The target is a two-component response regulator protein from Liberibacter.

Target sequence: MPRLLLIDPSNIIRKVGRKLFSDFGFIAFDFSNLYDARKFFIEEPLPDYIIIDESIEGVLEFIADVRKMPLGANVFIYYLLVEVDFEKMIAGAKAGANSFLLKPFNRETLKFAMKTIPQMQQL

Starting nanobody, numbered sequentially along the chain: QVQLVETGGGLVQPGGSLRLSCAASGFTFRNSNMGWARQVPGKGLEWVSYIAKSGKGFYQSSVKGRFTISRDNAKSTVYLQMNSLKPEDTAVYYCARVVVADILGVLEPVMDYWGQGTQVTVSS

Predicted starting complex, target first:
């Protein structure tokens, strides 16, 4: 089962995400901050997917650090924004993000964004 | 209608410099993000640099520190200053307008118009 990590300071976003990713059959973890997310990587293998909020201080450095880890190139990273912002999107891409999502996301957003993942195609 | 016209290409020796220009018309230039892409022989089209409407530039890792993108809103023109040119920079260079597509909340930068291109050849 694919492993997914959601990092967002909003409790509401994390609660919605936990429900949706459970429904989609992911093994999902969530944190409100980068400190706890980095501790997670000490004890656990890298997830298959990371969904991470743009507004978190140090987010670009965190993404770049993931890309430097063994097998870190295989992690698919979704970068969350609250509004369309070309400069923020490109900054995220340069750090290593693969895709960009507007908040709040819903079921249809995630189905479209993850449509190539085999277990999403079964839903 | 949107038009983008690239000029400034040519033949240059390794280590040399060129400045590409892109004259834009048919849209509100100051409100648009712009970029450069290149078609390297035997490879597909690849992005080189973006410039936001704010004037902030972004670069592919292979050109960072050597290329500088800039814009002049009064002249509706984008520039690409290319220094320390290498043979692998040989390509047709295209100027493009960049928009952000939004499909169900998934965002993607897209080059929706581009010019005819200008040839840059770096050779001894």
């Amino acid at each position: 089962m694919p492993r997914l990590l959601l990092i967002d300071p909003s409790n509401i976003i994390r609660k919605v995400g936990r429900k949706l990713f459970s429904d989609f059959g992911f093994i999902a973890f969530d944190f409100s901050n980068l400190y706890d997310a980095r501790k997670f990587f000490i004890e656990e293998p890298l997830p298959d997917y990371i969904i991470i909020d743009e507004s978190i201080e140090g987010v670009l450095e965190f993404i770049a650090d993931v890309r430097k880890m063994p097998l870190g190139a295989n992690v698919f990273i979704y970068y969350l924004l609250v509004e369309v912002d070309f400069e923020k999107m490109i900054a995220g891409a340069k750090a290593g993000a693969n895709s960009f999502l507007l908040k709040p996301f819903n079921r249809e957003t995630l189905k479209f964004a993850m449509k190539t993942i085999p277990q999403m195609q079964q839903l | 209608q949107v038009q983008l016209v690239e000029t400034g290409g040519g033949l240059v020796q390794p280590g040399g410099s060129l400045r590409l220009s892109c004259a834009a018309s048919g849209f509100t230039f100051r409100n648009s993000n712009m970029g450069w892409a290149r078609q390297v022989p035997g490879k597909g089209l690849e992005w080189v640099s973006y410039i936001a409407k704010s004037g902030k530039g972004f670069y592919q890792s292979s050109v960072k520190g050597r290329f500088t993108i800039s814009r002049d809103n009064a002249k509706s023109t984008v520039y690409l200053q290319m220094n320390s040119l290498k043979p692998e920079d040989t390509a047709v260079y295209y100027c493009a307008r960049v928009v952000v597509a939004d499909i169900l909340g998934v965002l993607e930068p897209v080059m929706d118009y581009w010019g005819q291109g200008t040839q840059v050849t770096v050779s001894s």

Every structure and binding effect described here is computed rather than measured.

Given aspartate in place of Val100 and alanine in place of Pro109, both in the binder's CDR3 loop, the model expects greatly diminished binding. Val100 rests against the target's Val84, Phe86 and Met89, and Pro109 also meets that methionine. The variant has no reliable bound arrangement. Burying a charge among greasy side chains is a likely cause, though the two swaps cannot be judged separately.

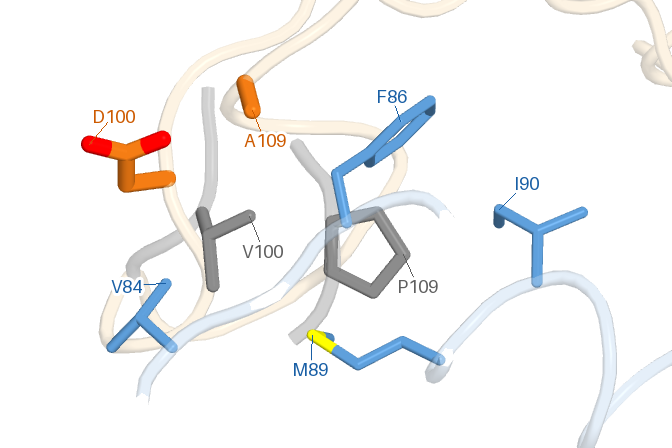
Asp100 and Ala109 are overlaid on the earlier pose near target Val84, Phe86, Met89 and Ile90, with old side chains gray, new ones orange and target residues blue. Each close-up shows one of several predicted models, with close polar atoms joined by dashes; the text counts only contacts that most of the models share.

With aspartate in place of Leu107 in CDR3, predicted affinity drops sharply. The leucine nestles among the target's Val84, Met89, Phe100 and Leu102, and its backbone hydrogen-bonds to that of Phe100. With aspartate, the model cannot place the binder with confidence, probably because this hydrophobic patch offers nothing to repay stripping water from a carboxylate.

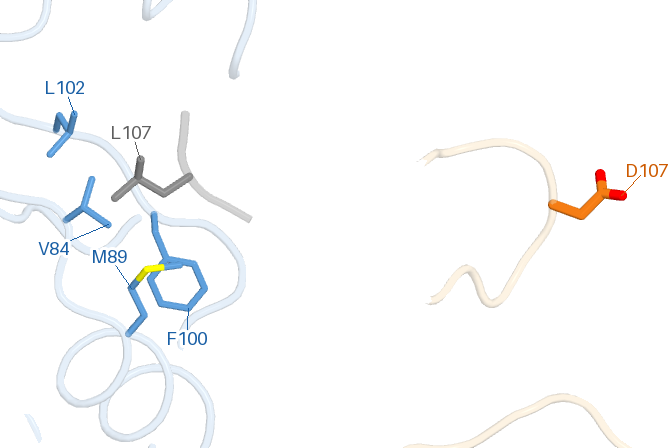
Asp107 is overlaid on the earlier pose among target Val84, Met89, Phe100 and Leu102.

Isoleucine in place of Tyr59, in CDR2, is predicted to make a better binder. The tyrosine's backbone hydrogen-bonds to the target's Lys94, whereas isoleucine has no lasting contact, so the benefit may be indirect. The binder's Phe58 gains contact with target Ala93 and Lys94, and its Pro109 with target Phe86, although its Tyr50 leaves target Ile90. The swap is carried forward.

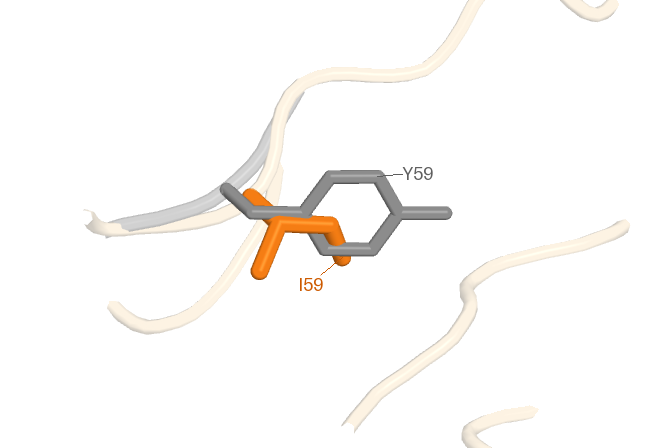
Isoleucine replaces Tyr59, with the old binder overlaid on the new pose.

Modelling tryptophan in place of both Lys56 in CDR2 and Val100 in CDR3 suggests far poorer binding. The lysine forms a salt bridge with the target's Glu87, and the valine fits against its Val84, Phe86 and Met89. No convincing complex emerges with the tryptophans. Losing the charge pair, crowding the valine's site, or both could be responsible.

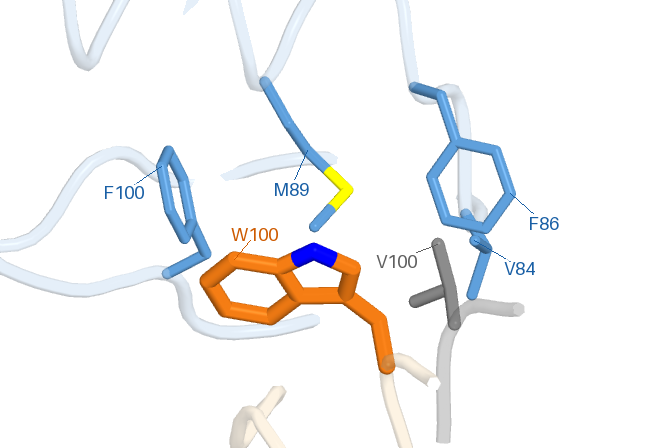
Tryptophan replaces Val100 beside target Val84, Phe86, Met89 and Phe100.

The design with tryptophan in place of Asn33, in CDR1, seems in the model to bind less strongly than the best design so far. Asparagine touches the target's Phe86, and tryptophan also reaches Glu87 and Ile90. However, the binder's Ser54 loses its hydrogen bond to target Glu87, and its Phe58 trades target Ala93 and Lys94 for Glu87. The large ring appears to gain contact at its neighbours' expense.

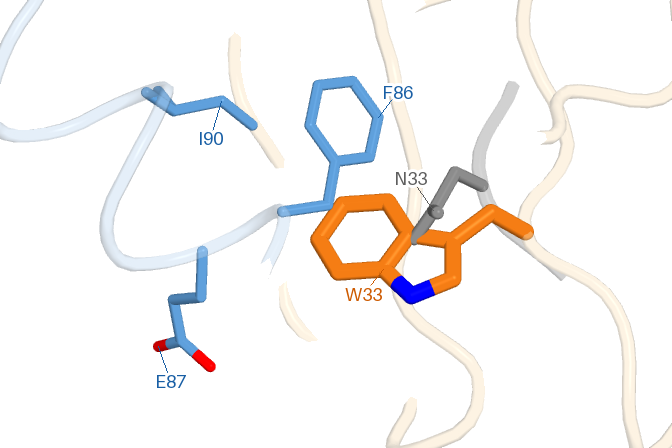
Tryptophan replaces Asn33 near target Phe86, Glu87 and Ile90.

According to the structural model, glutamate in place of Gly57 in CDR2 decreases binding. Glycine only grazes the target's Ile90 and Lys94. Glutamate makes a backbone hydrogen bond to that lysine, but no salt bridge appears, and the binder's Phe58 loses contact with target Ile90. The lost hydrophobic packing may outweigh the new bond.

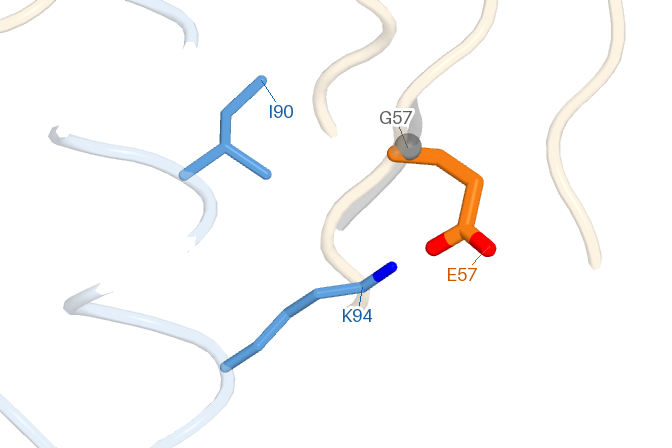
Glutamate replaces Gly57 next to target Ile90 and Lys94.

Given aspartate in place of Ser54 in CDR2 and tyrosine in place of Val98 in CDR3, the model expects much weaker binding. Serine's hydrogen bond to the target's Glu87 gives way to two negative charges side by side, and the binder's Lys56 stops packing against that glutamate. Tyrosine also fails to keep valine's contact with target Phe86. Either swap could plausibly do harm.

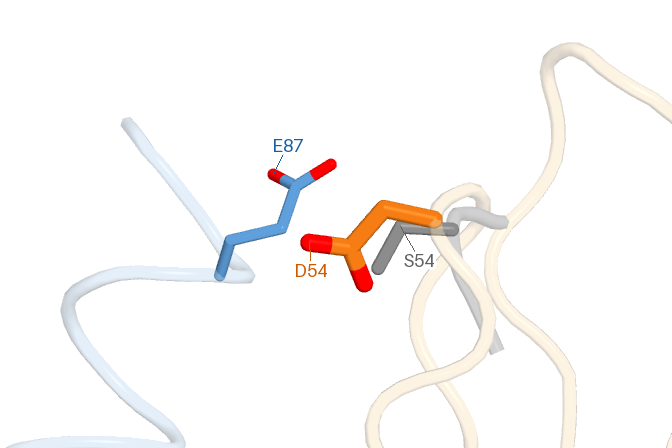
Aspartate replaces Ser54 beside target Glu87.

With valine in place of Gly105 in CDR3, computed affinity falls steeply. The glycine pairs backbone to backbone with the target's Leu102, while the valine design finds no dependable placement. A side chain that branches so near the backbone may be hard to fit into this close pairing.

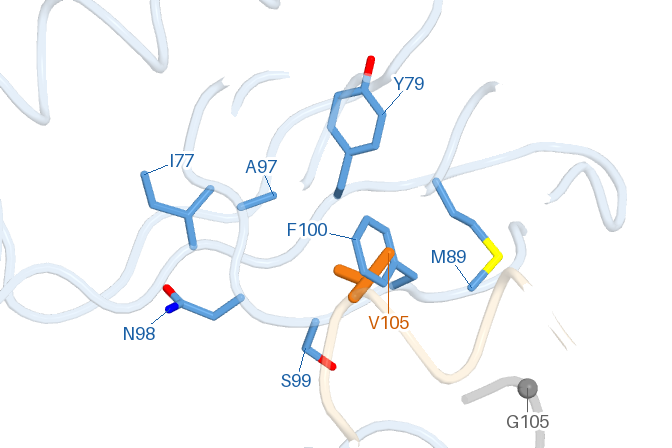
Val105 is overlaid on the earlier pose, with target residues including Tyr79, Met89, Ser99 and Phe100.

For phenylalanine in place of Val100, the prediction is a far worse binder. Valine's packing against the target's Val84, Phe86 and Met89 gives way to an uncertain pose. Phenylalanine is hydrophobic too, so this lone swap suggests that the site is selective about size and shape.

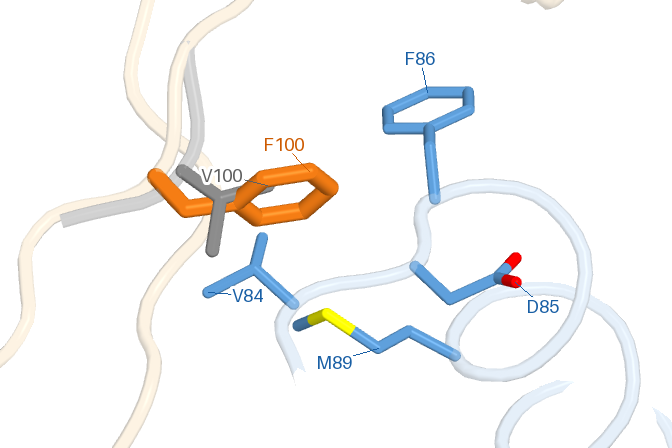
Phenylalanine replaces Val100 near target Val84, Asp85, Phe86 and Met89.

Modelling histidine in place of Asn33 together with tyrosine in place of Lys53 suggests better binding. Histidine keeps asparagine's contact with the target's Phe86. In CDR2, tyrosine lies against target Glu87, where lysine had no steady partner. The added surface may help, and histidine may fit more easily than tryptophan did, but neither swap can take sole credit. Both are kept.

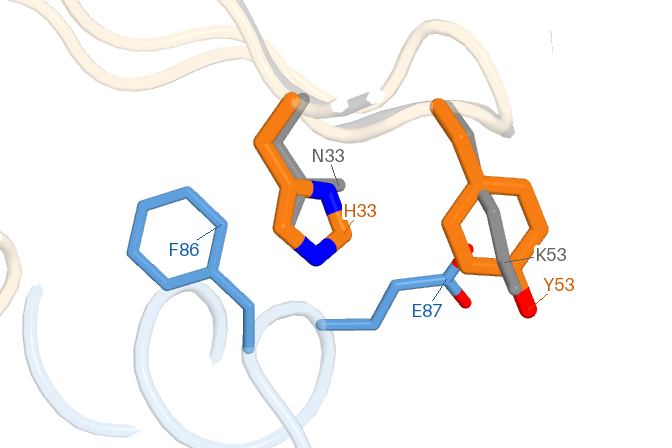
Histidine replaces Asn33 and tyrosine replaces Lys53 beside target Phe86 and Glu87.

The design with tyrosine in place of Ser54 appears, by computation, to bind far less strongly than the best design so far. Serine hydrogen-bonds to the target's Glu87, which tyrosine hardly brushes. The binder shifts, its Gly57 losing a backbone hydrogen bond to target Lys94 and its Phe58 leaving target Ala93 and Lys94. Tyrosine's hydroxyl probably sits too far out to do serine's job.

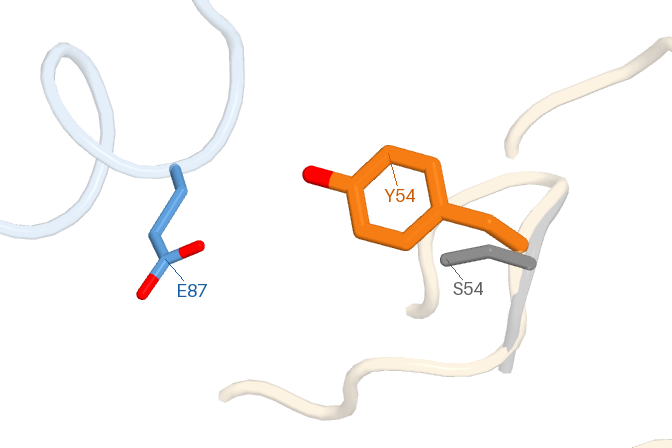
Tyrosine replaces Ser54 near target Glu87, with the old binder overlaid on the new pose.

According to the model, aspartate in place of Ser54 with glycine in place of Pro109 greatly decreases binding. Aspartate again exchanges a hydrogen bond for a like charge beside the target's Glu87. Proline presses against target Phe86 and Met120, whereas glycine only skims Phe86 and Met89 and may loosen the loop. Both designs containing Asp54 fare badly, which points to repulsion, though neither isolates it.

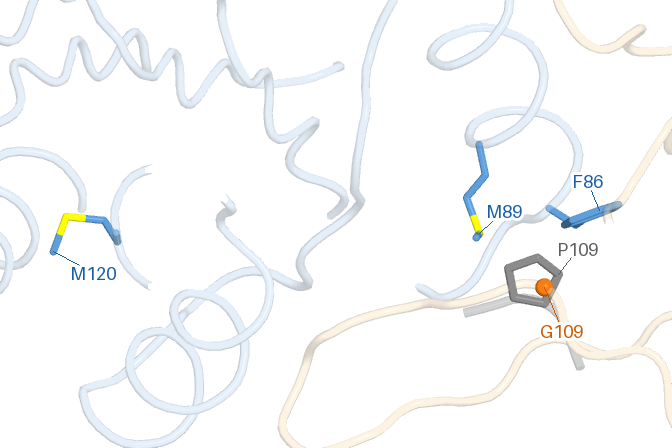
Glycine replaces Pro109 near target Phe86, Met89 and Met120.

Given leucine in place of Phe58 in CDR2, the model expects improved binding. Leucine retains the ring's contacts with the target's Ile90, Ala93, Lys94 and Met120, and adds Gln122. Hydrogen bonds also appear between the binder's Tyr50 and the backbone of target Gln119, and between the binder's Ile59 backbone and target Gln122. A smaller hydrophobic side chain may let this target loop settle closer. The swap joins the best design so far.

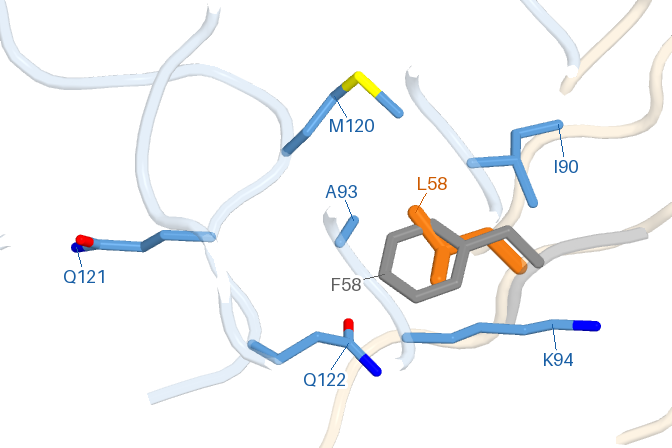
Leucine replaces Phe58 among target Ile90, Ala93, Lys94, Met120, Gln121 and Gln122.

With isoleucine in place of Val106 in CDR3, predicted affinity goes down. Both residues touch the target's Leu101, Phe112 and Ala113, so the local contacts do not explain the result. Elsewhere, the binder's Trp47 and Tyr50 lose hydrogen bonds to the backbone of target Gln119, and its Ile59 loses the bond to target Gln122. The extra carbon may nudge how the binder sits.

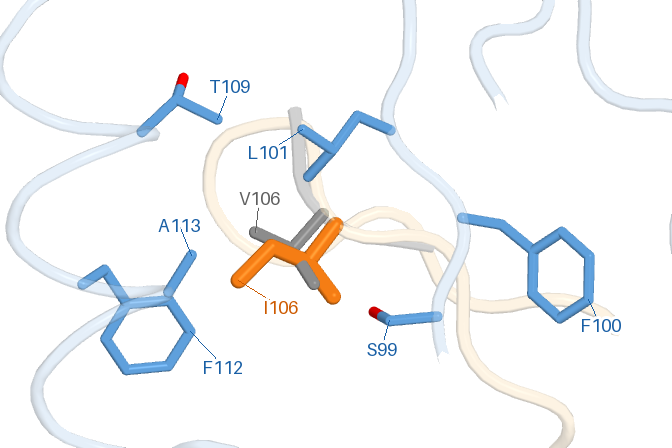
Isoleucine replaces Val106 among target residues including Leu101, Phe112 and Ala113.

For arginine in place of Tyr53 and tryptophan in place of Gly105, the forecast is a worse binder. Despite its positive charge, arginine does not keep tyrosine's contact with the target's Glu87. Tryptophan preserves the backbone bond to target Leu102 and lies against Leu102, Pro104 and Phe105, while the binder's Ile59 loses its bond to target Gln122. Bulk at position 105 can evidently be accommodated in the model, but either swap could account for the decline.

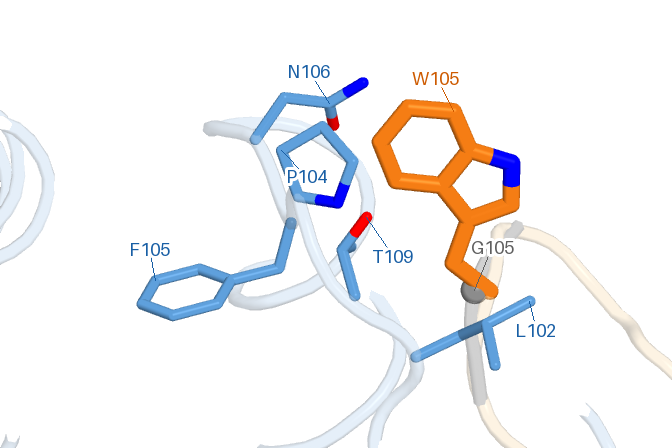
Tryptophan replaces Gly105 beside target residues including Leu102, Pro104 and Phe105.

Modelling phenylalanine in place of Tyr50 in CDR2 suggests roughly unchanged binding. The ring still meets the target's Phe86, but the hydrogen bond to the backbone of target Gln119 goes with the hydroxyl, and the binder's Ile59 loses its bond to target Gln122. These bonds seem to contribute little, which also makes them a weak explanation for the two preceding results. Tyrosine stays.

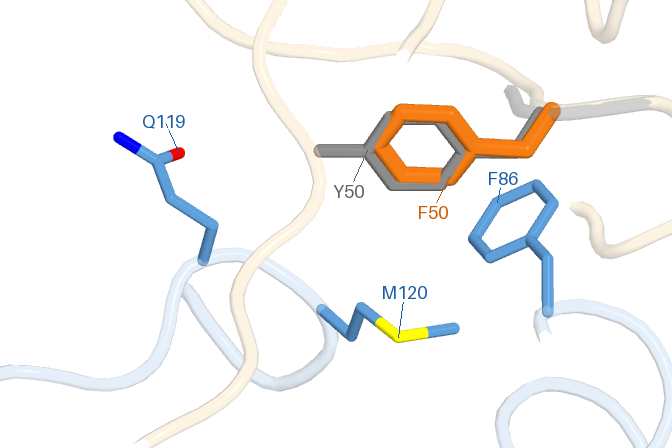
Phenylalanine replaces Tyr50 near target Phe86, Gln119 and Met120.

The best design overall carries histidine in place of Asn33, tyrosine in place of Lys53, leucine in place of Phe58 and isoleucine in place of Tyr59. It is predicted to bind far better than the starting nanobody, with a confidently modelled interface.

Final sequence: QVQLVETGGGLVQPGGSLRLSCAASGFTFRNSHMGWARQVPGKGLEWVSYIAYSGKGLIQSSVKGRFTISRDNAKSTVYLQMNSLKPEDTAVYYCARVVVADILGVLEPVMDYWGQGTQVTVSS

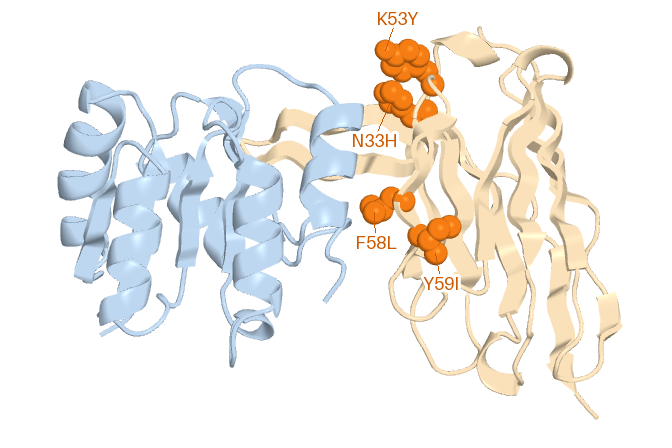
The final complex shows the target in pale blue and the binder in pale orange, with side chains that differ from the start as orange spheres.

Against this target, the predictions favor a closely fitting hydrophobic CDR3. The binder's Val100 and Leu107 cover the patch around target Val84 and Met89, its Val98 and Pro109 meet target Phe86, and its Val106 sits against target Leu101, Phe112 and Ala113. Backbone hydrogen bonds from the binder's Gly105 and Leu107 fasten the loop to the target strand carrying Phe100 and Leu102.

In the binder's other loops, the predictions favor a small hydrogen-bond donor at 54 facing target Glu87, leucine over phenylalanine at 58, isoleucine at 59, and His33 paired with Tyr53. At 50, the aromatic ring serves about equally with or without its hydroxyl.

They argue against putting charge into the hydrophobic patch or an acid beside target Glu87, against enlarging binder positions 54, 100 or 106, and against tryptophan at 33, glutamate at 57 or valine at 105. A swap that adds contacts can still lower predicted affinity, so it pays to check what the neighbouring residues lose.